# Antibody Fv variants against a DUF3572 domain-containing protein

The target was a DUF3572 domain-containing protein from Hyphomicrobiales.

Target sequence: MIRDREPPMSLEGAEQLAIKALAFLASEPEELGRFLALAGIGPETLRTAAADPGFLAAVLEYFLENEPLLLVLAARDNIRPTMFAAARFLLDREMSDGDHSA

Starting Fv, with heavy (HC) and light (LC) chains each numbered sequentially: VH: QVQLVQSGAEVKKPGASVKVSCKAFGYIFTDKHMHWVRQAPGQGLEWVGWINPDSGETNYAQKFQGRVTMTRDTSISTAYMELSRLRSDDTAVYYCARYTFRTLALDIWGQGTMVTVSS VL: DIQMTQSPSSVSASVGDRVTIACRASESIEIPFNWYQQRPGKAPQLLIYAADRLQSGVPSRFSGSGSGTDFTLTINSLQPEDFATYYCQQNDEYPWTFGGGTKLEIK

Co-folded model of the target and the binder:
């Protein structure tokens, strides 16, 4: 018997989740400061960083290493917590091996 | 080095309770969910439930609802599982295991605590 | 509940052999599908997560594959330390469930 399932996450969906996570950090000055220190960048680059896949991956990694923060965002925006790992796995696959699944 | 160390073996009579401890080393205890899994002698693995050590929130498999209580003491990085109204089929090794959202898996396991319930 | 059916329940093999273990889920699994190894008298250890990703420290002779309902663990060039019981596990849906295990024995 087949159950209804949500569609699998796409690369575009993974990028959109990362952008949502970045926006959350931007609204949380203490967490934003910690992230920027770890990433080694200044706050002036946040707006343009959203176009950089490596930066988006770093944002997701920050949440994956800070699970209380991950759970706050997930609850706030009604996101399954597993989607953060799914997004990171998808970005990792696309950056490293050039998957041509078409 | 990340490690989970559990309390020693217990022998109990039917109807009693047992409380197993699990002390975490080498990572921030409140950052990761702690799960409990049991294994009856010669049998497979059975999920009991989890606790979020940060919030104290728990989630138990329905089979154990009403008999299991999971708690923690964050000051000593220790999780606890208490099982009440013990029966002979509760005889098992009880494991604590750390969950991470990075892997979506149980990446570090305690050594196990044998609980024997003899009639 | 998602039932996880492993096959075979046991297998006898020799050092150097290639072994394949199957796990079938009663419902489709999106991402959280894992393999654990349990040596006799020891706690389980994570081998593979997200169906095909090796845990740190796991030798490259182990590999995982599959999606949806059908998953496979493959061990190439079996070593003496690989004789153990292997469990698949899903955590896509509560309750979390494990397969019944596959005992890999020395021939």
């Amino acid at each position: 018997m087949i159950r209804d399932r949500e569609p699998p996450m796409s690369l575009e969906g993974a990028e959109q989740l990362a952008i949502k996570a970045l926006a959350f950090l931007a609204s949380e000055p203490e967490e934003l400061g910690r992230f920027l220190a770890l990433a080694g960048i200044g706050p002036e680059t946040l707006r343009t960083a959203a176009a950089d896949p490596g930066f988006l991956a770093a944002v997701l990694e920050y949440f994956l290493e800070n699970e209380p923060l991950l759970l706050v965002l997930a609850a706030r925006d009604n996101i399954r917590p597993t989607m953060f790992a799914a997004a990171r796995f998808l970005l990792d696959r696309e950056m490293s091996d050039g998957d041509h699944s078409a | 080095q990340v490690q989970l160390v559990q309390s020693g073996a217990e022998v109990k009579k039917p109807g009693a309770s047992v409380k197993v401890s699990c002390k975490a080393f080498g990572y921030i205890f409140t950052d990761k969910h702690m799960h409990w899994v049991r294994q009856a002698p010669g049998q497979g693995l059975e999920w009991v439930g989890w606790i979020n050590p940060d919030s104290g929130e728990t989630n138990y498999a329905q089979k154990f609802q009403g008999r299991v209580t999971m708690t923690r003491d964050t000051s000593i990085s220790t999780a606890y599982m208490e099982l009440s109204r013990l029966r002979s089929d509760d005889t098992a090794v009880y494991y604590c295991a750390r969950y991470t959202f990075r892997t979506l898996a149980l990446d570090i396991w305690g050594q196990g605590t044998m609980v024997t319930v003899s009639s | 509940d998602i039932q996880m059916t492993q096959s075979p329940s046991s297998v006898s093999a020799s050092v150097g052999d290639r072994v394949t273990i199957a796990c079938r889920a009663s419902e489709s699994i999106e991402i959280p599908f894992n393999w654990y190894q349990q040596r006799p008298g020891k706690a389980p250890q994570l081998l593979i997560y997200a169906a095909d990703r090796l845990q740190s420290g796991v030798p490259s002779r182990f590999s995982g594959s599959g999606s949806g309902t059908d998953f496979t663990l493959t061990i190439n060039s079996l070593q003496p330390e690989d004789f153990a019981t292997y469990y698949c596990q899903q955590n896509d849906e509560y309750p979390w469930t494990f397969g019944g295990g596959t005992k890999l024995e020395i021939k």

All structures and binding effects described here were predicted computationally, and none was measured by experiment.

## Round 1

HC Lys32 in CDR-H1 was mutated to Met, and LC Arg53 in CDR-L2 to Ile. The lysine had formed a salt bridge with target Glu67, while the arginine had paired with target Asp92 and rested against target Phe89. The variant ranked worse than the starting design, which remained the reference. Ile53 still met Phe89, but Met32 only grazed Glu67, and the backbone hydrogen bond between LC Ser28 and target Arg5 disappeared. Losing the salt bridges probably contributed, although the mutations could not be separated.

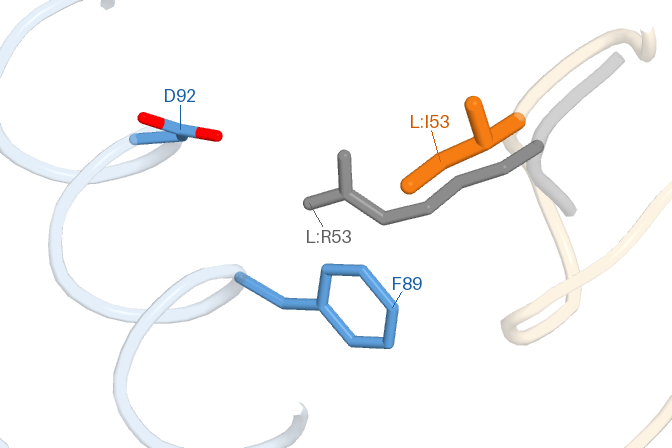
LC Arg53 to Ile beside target Phe89 and Asp92, with the old side chain gray, the new one orange and target residues blue. In every panel, a dashed line is a polar contact in that particular model; a bond that most other predictions lack is treated as absent in the text.

## Round 2

Within CDR-H1, HC Thr30 to Leu was combined with HC His33 to Phe. Thr30 had made no stable contact, and His33 had only brushed target Leu71. Predicted binding was essentially unchanged, and neither mutation was kept. Leu30 stayed clear of the target, while Phe33 settled against Leu71 without evident benefit.

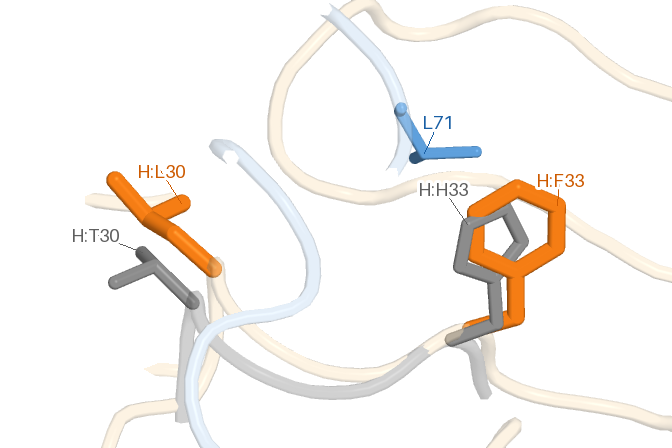
HC His33 to Phe and HC Thr30 to Leu, with target Leu71.

## Round 3

HC Lys32 to Met, at the partner of target Glu67, was paired with LC Glu30 to Ile, at a CDR-L1 position lying against target Pro8. Predicted affinity fell sharply, and the reference stood. The complex could not be modelled reliably, so new contacts were unknown. The larger penalty than in round 1 suggested that LC position 30 suited glutamate better than isoleucine.

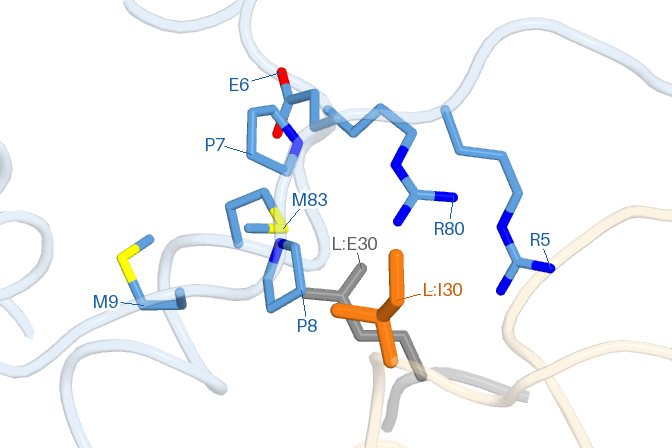
LC Glu30 to Ile near target Arg5, Pro8 and Arg80.

## Round 4

The mutations were HC Asn52 to Tyr in CDR-H2 and LC Glu93 to Arg in CDR-L3. The asparagine had lightly touched target Leu71, and the glutamate target Arg3 and Arg5. The variant ranked better and became the reference. HC Tyr52 packed against Leu71, whereas LC Arg93 found no lasting partner. Covering the leucine with an aromatic ring was a plausible source of the gain, though neither mutation was tested alone.

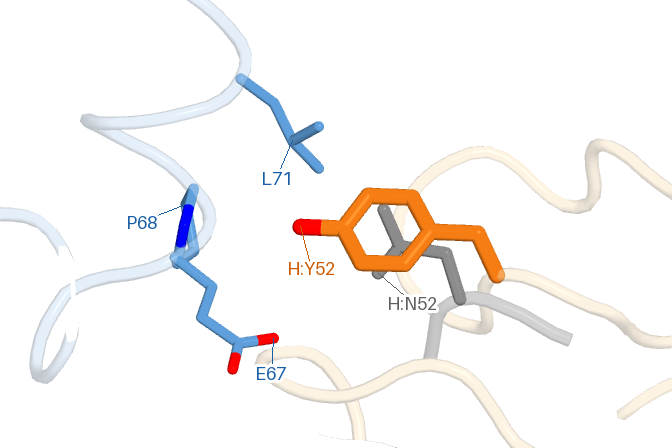
HC Asn52 to Tyr beside target Glu67, Pro68 and Leu71.

## Round 5

In CDR-H3, HC Thr100 to Gln accompanied HC Phe101 to Val. Thr100 had skimmed target Glu67; Phe101 had nestled among target Glu67, Leu71 and Pro81, with a backbone hydrogen bond to Glu67. The pair underperformed severely in silico and was discarded. No dependable binding geometry emerged. Valine may have been too small to replace the ring, but the glutamine could also have contributed.

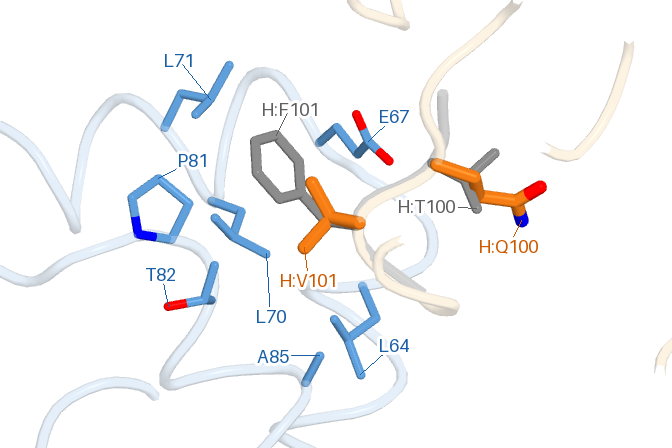
HC Phe101 to Val and HC Thr100 to Gln near target Glu67, Leu71 and Pro81.

## Round 6

HC Leu104, a CDR-H3 residue resting on target Thr82 and Ala85, was mutated to Met. The variant ranked about level with the reference, and leucine was retained. Methionine covered the same residues, suggesting that either aliphatic side chain fitted. Elsewhere, LC Asp92 gained a backbone hydrogen bond to target Arg80 and LC Arg93 met target Arg5, while LC Ile31 lost contact with target Phe89.

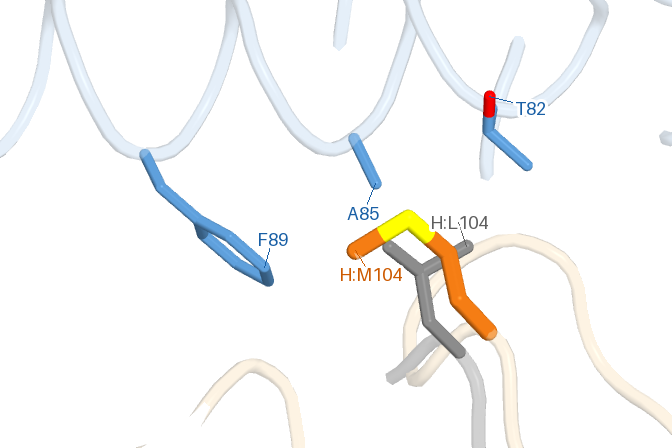
HC Leu104 to Met with target Thr82, Ala85 and Phe89.

## Round 7

LC Ser28 in CDR-L1, which had no persistent contact in this reference, was mutated to Asp. Predicted affinity hardly moved, so serine stayed. The aspartate formed a salt bridge with target Arg5, but pairing with a potentially mobile loop may have offered little net gain.

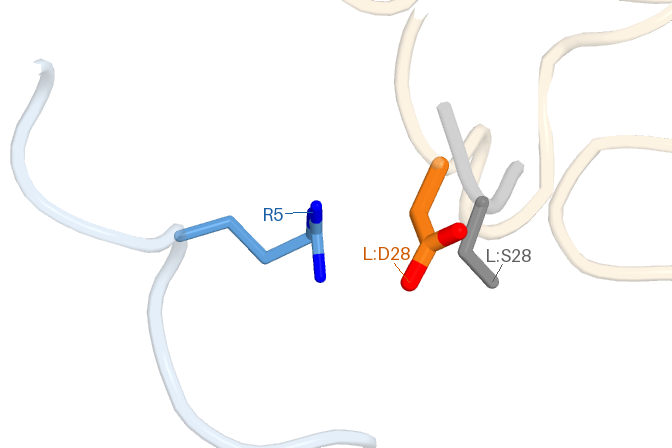
LC Ser28 to Asp beside target Arg5.

## Round 8

HC Phe101 to Val was combined with HC Leu104 to Tyr. The phenylalanine had contacted target Glu67, Leu71 and Pro81, and the leucine target Thr82 and Ala85. This variant ranked far worse and was dropped. Its placement on the target was uncertain. The resemblance to round 5 cast suspicion on valine, although tyrosine might also have been too bulky at position 104.

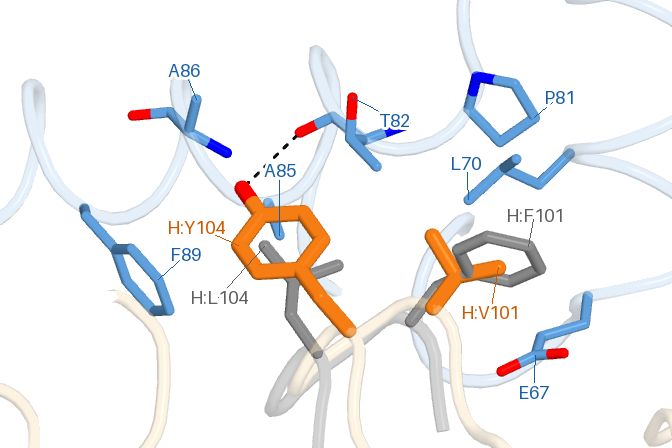
HC Phe101 to Val and HC Leu104 to Tyr near target Glu67, Pro81, Thr82 and Ala85.

## Round 9

HC Arg102, a CDR-H3 residue salt-bridged to target Glu61, was mutated to Gln, and HC Leu104, over target Thr82 and Ala85, to Lys. Predicted binding was greatly reduced, leaving the reference in place. No trustworthy model of the complex resulted. Removing a charge pair and placing a charge on a largely nonpolar patch were both plausible causes.

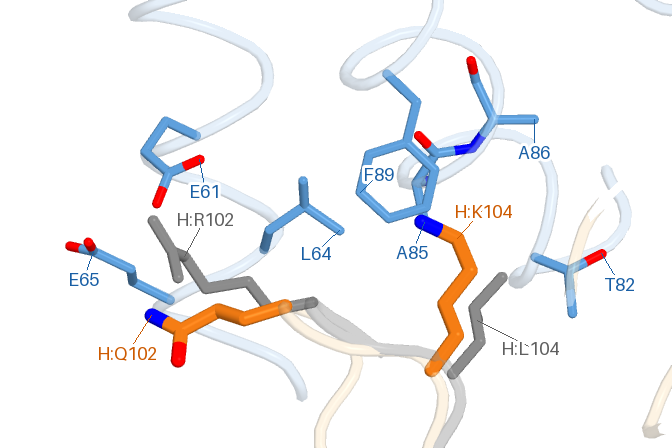
HC Arg102 to Gln and HC Leu104 to Lys, overlaid on the reference pose, near target Glu61, Glu65, Thr82 and Ala85.

## Round 10

LC Tyr49, a framework residue lying against target Phe89, was mutated to Asp. Predicted affinity fell, and tyrosine was kept. The aspartate did not engage the target, and LC Arg53 lost both its salt bridge to target Asp92 and its proximity to the like-charged target Arg93. The ring thus appeared to cover Phe89 and help position a neighbouring charge pair.

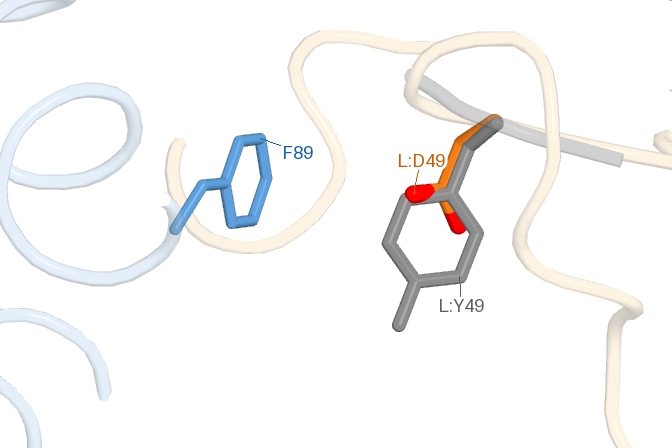
LC Tyr49 to Asp beside target Phe89.

## Round 11

HC Tyr52 to Lys was tested with LC Ser28 to Asp. The tyrosine had covered target Leu71, while the serine had lacked a regular partner. The combination ranked far below the reference and was set aside. Neither new residue held a contact. Because Asp28 alone had been neutral, the likelier cause was exchanging the ring over Leu71 for a charged chain.

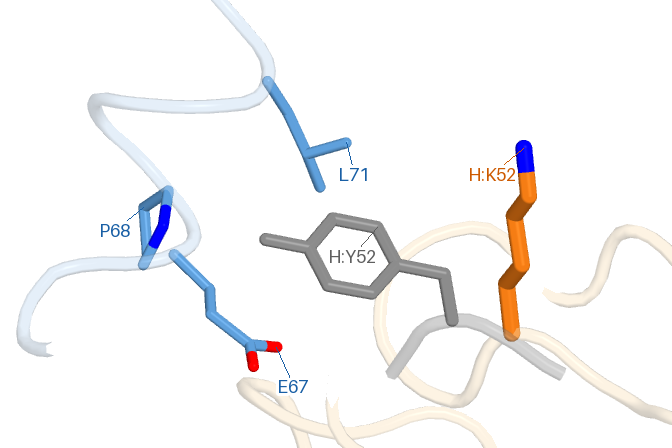
HC Tyr52 to Lys with target Glu67, Pro68 and Leu71.

## Round 12

HC Arg102, the partner of target Glu61, was mutated to Phe, and the unengaged LC Ser28 to Gln. The variant underperformed in silico and was not adopted. Phe102 leaned on target Leu64, Gln28 grazed target Arg5, and LC Asp92 gained a backbone hydrogen bond to target Arg80. The added packing apparently did not repay the lost salt bridge.

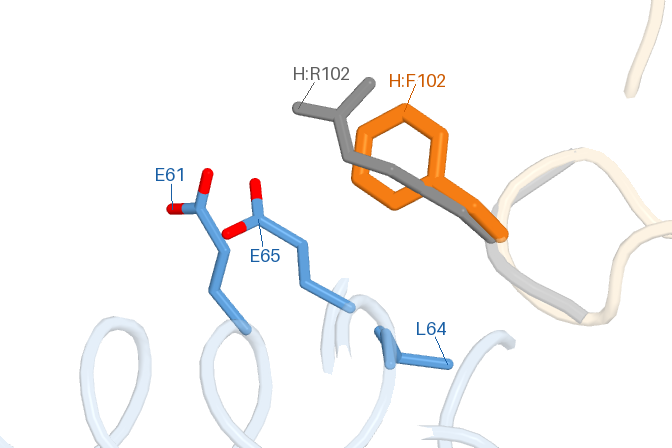
HC Arg102 to Phe near target Glu61, Leu64 and Glu65.

## Round 13

HC Tyr52 to Ile and HC Arg102 to Trp altered the residues contacting target Leu71 and Glu61, respectively. Predicted affinity fell steeply, and both were rejected. Ile52 no longer held Leu71. Trp102 spread across target Glu61, Leu64, Glu65 and Arg88, with a backbone hydrogen bond to Arg88. This broad contact seemingly could not offset the missing charge, the missing ring at position 52, or both.

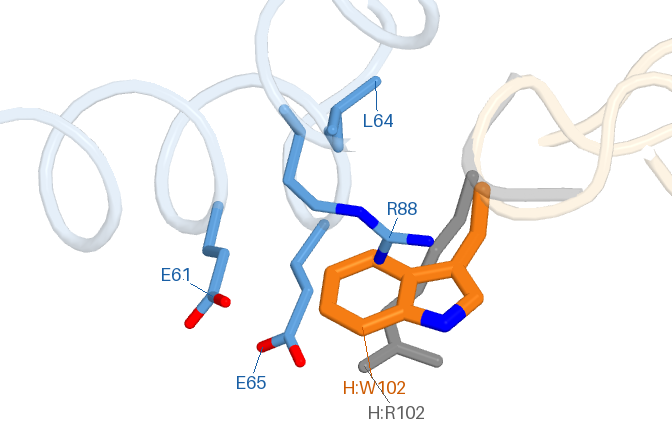
HC Arg102 to Trp among target Glu61, Leu64, Glu65 and Arg88.

## Round 14

HC Tyr52, on target Leu71, was mutated to Phe, and LC Tyr49, on target Phe89, to Asp. Predicted binding was strongly reduced, and the reference held. Phe52 contacted target Pro68 and Leu71, while Asp49 reproduced the contact losses of round 10. The penalty exceeded that of Asp49 alone, hinting that the HC Tyr52 hydroxyl mattered, although the contacts did not show why.

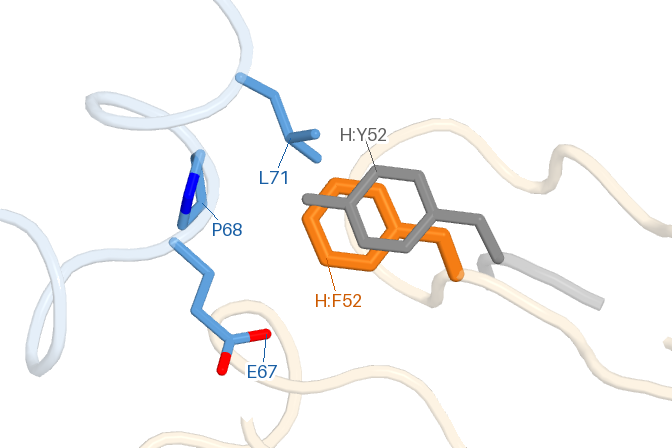
HC Tyr52 to Phe beside target Glu67, Pro68 and Leu71.

## Round 15

In CDR-L2, LC Asp52 to Tyr accompanied LC Arg53 to Lys. The aspartate had paired with target Arg93. The arginine, also near that residue, had bridged to target Asp92, packed against target Phe89 and hydrogen-bonded to its backbone. Predicted binding was about unchanged, and neither mutation was carried forward. Lys53 preserved the packing and salt bridge, whereas LC Tyr52 only brushed target Phe89 and Arg93. The charge pair at LC position 52 therefore seemed dispensable.

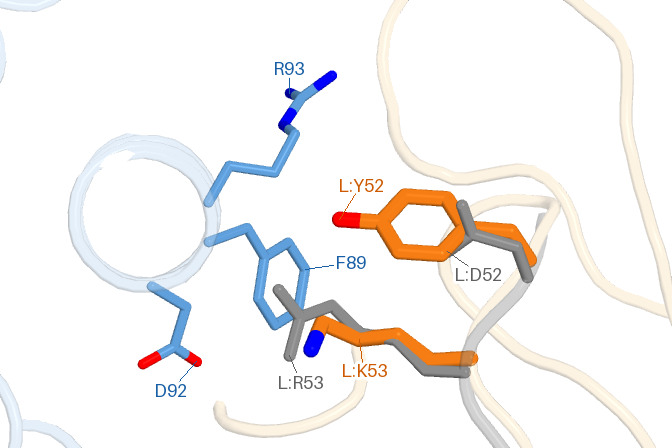
LC Arg53 to Lys and LC Asp52 to Tyr with target Phe89, Asp92 and Arg93.

## Round 16

HC Phe101, seated among target Glu67, Leu71 and Pro81, was mutated to Tyr. Predicted affinity rose, making this variant the reference. Tyrosine retained those contacts and the backbone hydrogen bond to Glu67, and also reached target Thr82. The hydroxyl probably extended the fit without disturbing the ring.

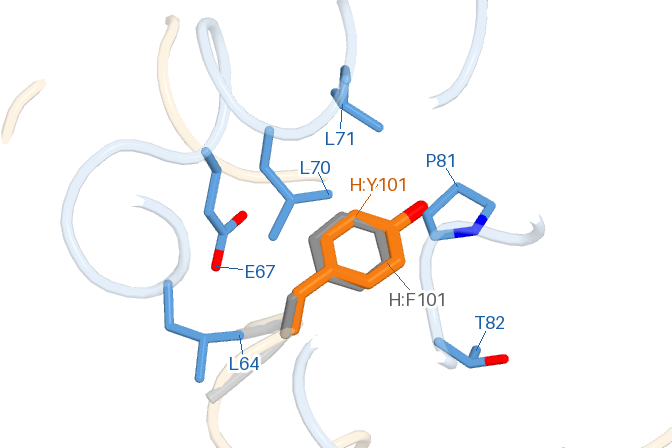
HC Phe101 to Tyr among target Glu67, Leu71, Pro81 and Thr82.

## Round 17

HC Tyr101 and HC Arg102 were each mutated to Ile. The tyrosine had touched target Glu67, Leu71, Pro81 and Thr82; in this reference, the arginine had bridged to target Glu61 and Glu65. The variant ranked far worse and was abandoned. Ile101 kept Glu67 and Pro81 but exchanged Leu71 and Thr82 for target Leu64 and Leu70. Ile102 met only Leu64. Nonpolar contact seemed a poor substitute for the ring and charge together, even though LC Asp92 gained a salt bridge with target Arg80.

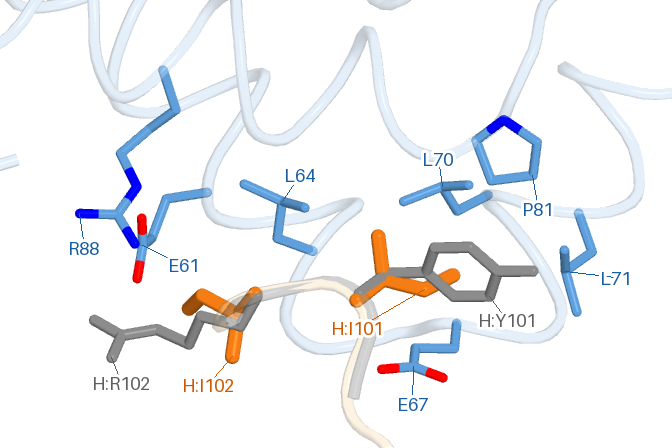
HC Tyr101 to Ile and HC Arg102 to Ile near target Glu61, Leu64, Glu67 and Pro81.

## Round 18

HC Thr103 to Leu in CDR-H3 was combined with LC Pro32 to Tyr in CDR-L1. Neither original residue had consistently touched the target. The pair outperformed the reference in silico and replaced it. Tyr32 lay against target Arg80 and Thr82, while Leu103 just reached target Phe89. HC Thr100 gained a hydrogen bond to target Glu67, and LC Asp92 a salt bridge and backbone hydrogen bond to Arg80. The tyrosine may have filled unused space and steadied Arg80, but its share of the gain was not isolated.

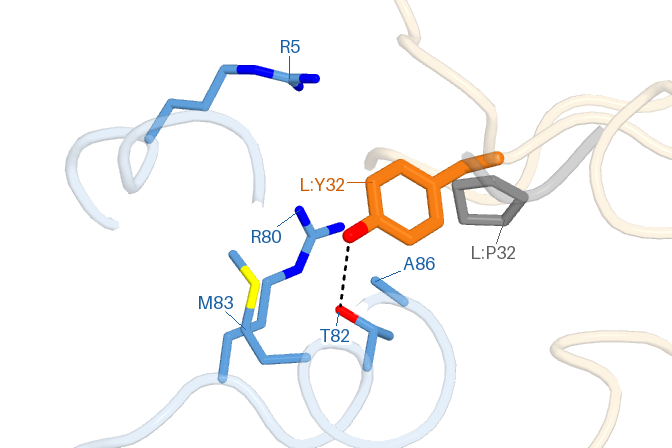
LC Pro32 to Tyr near target Arg80 and Thr82.

## What the predictions favored

The best design came from round 18 and ranked far better than the start. It carried HC Asn52 to Tyr, HC Phe101 to Tyr, HC Thr103 to Leu, LC Pro32 to Tyr and LC Glu93 to Arg, and its interface was modelled with confidence.

Final sequence: VH: QVQLVQSGAEVKKPGASVKVSCKAFGYIFTDKHMHWVRQAPGQGLEWVGWIYPDSGETNYAQKFQGRVTMTRDTSISTAYMELSRLRSDDTAVYYCARYTYRLLALDIWGQGTMVTVSS VL: DIQMTQSPSSVSASVGDRVTIACRASESIEIYFNWYQQRPGKAPQLLIYAADRLQSGVPSRFSGSGSGTDFTLTINSLQPEDFATYYCQQNDRYPWTFGGGTKLEIK

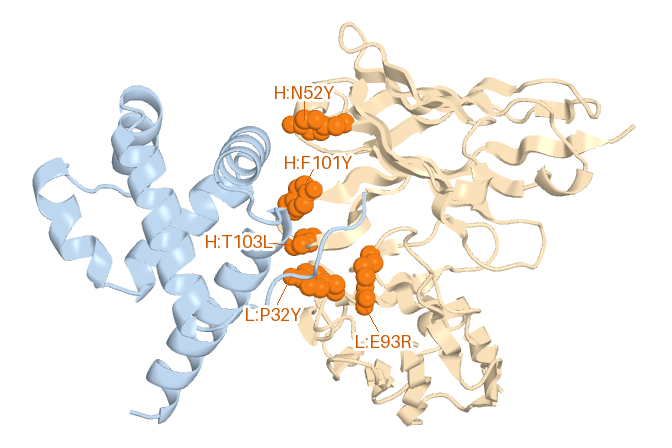
The final complex, with the target pale blue, the binder pale orange and side chains differing from the start as orange spheres.

The predictions favored aromatic side chains over the nonpolar patches of the target's helices. Tyrosine was preferred at HC 101, between target Leu71, Pro81 and Thr82, at HC 52 over Leu71, and at LC 49 against target Phe89. LC Tyr32 beside target Arg80 was supported only jointly with HC Leu103. At HC 104, either leucine or methionine suited target Thr82 and Ala85.

Around these patches, the models favored complementary charge: HC Lys32 for target Glu67, HC Arg102 for target Glu61 and Glu65, and arginine or lysine at LC 53 for target Asp92. The acidic LC Glu30 and LC Asp92 faced the basic region around target Arg5 and Arg80, although LC Asp92 was never varied.

The changes to avoid, judging mostly from paired mutations, were replacing the interface rings with aliphatic or charged residues and trading the basic side chains for hydrophobic ones. Extra contacts at HC 33 or LC 28 left predicted binding unchanged. Predicted affinity rose in variants that extended aromatic packing while keeping the salt bridges to the target's acidic residues.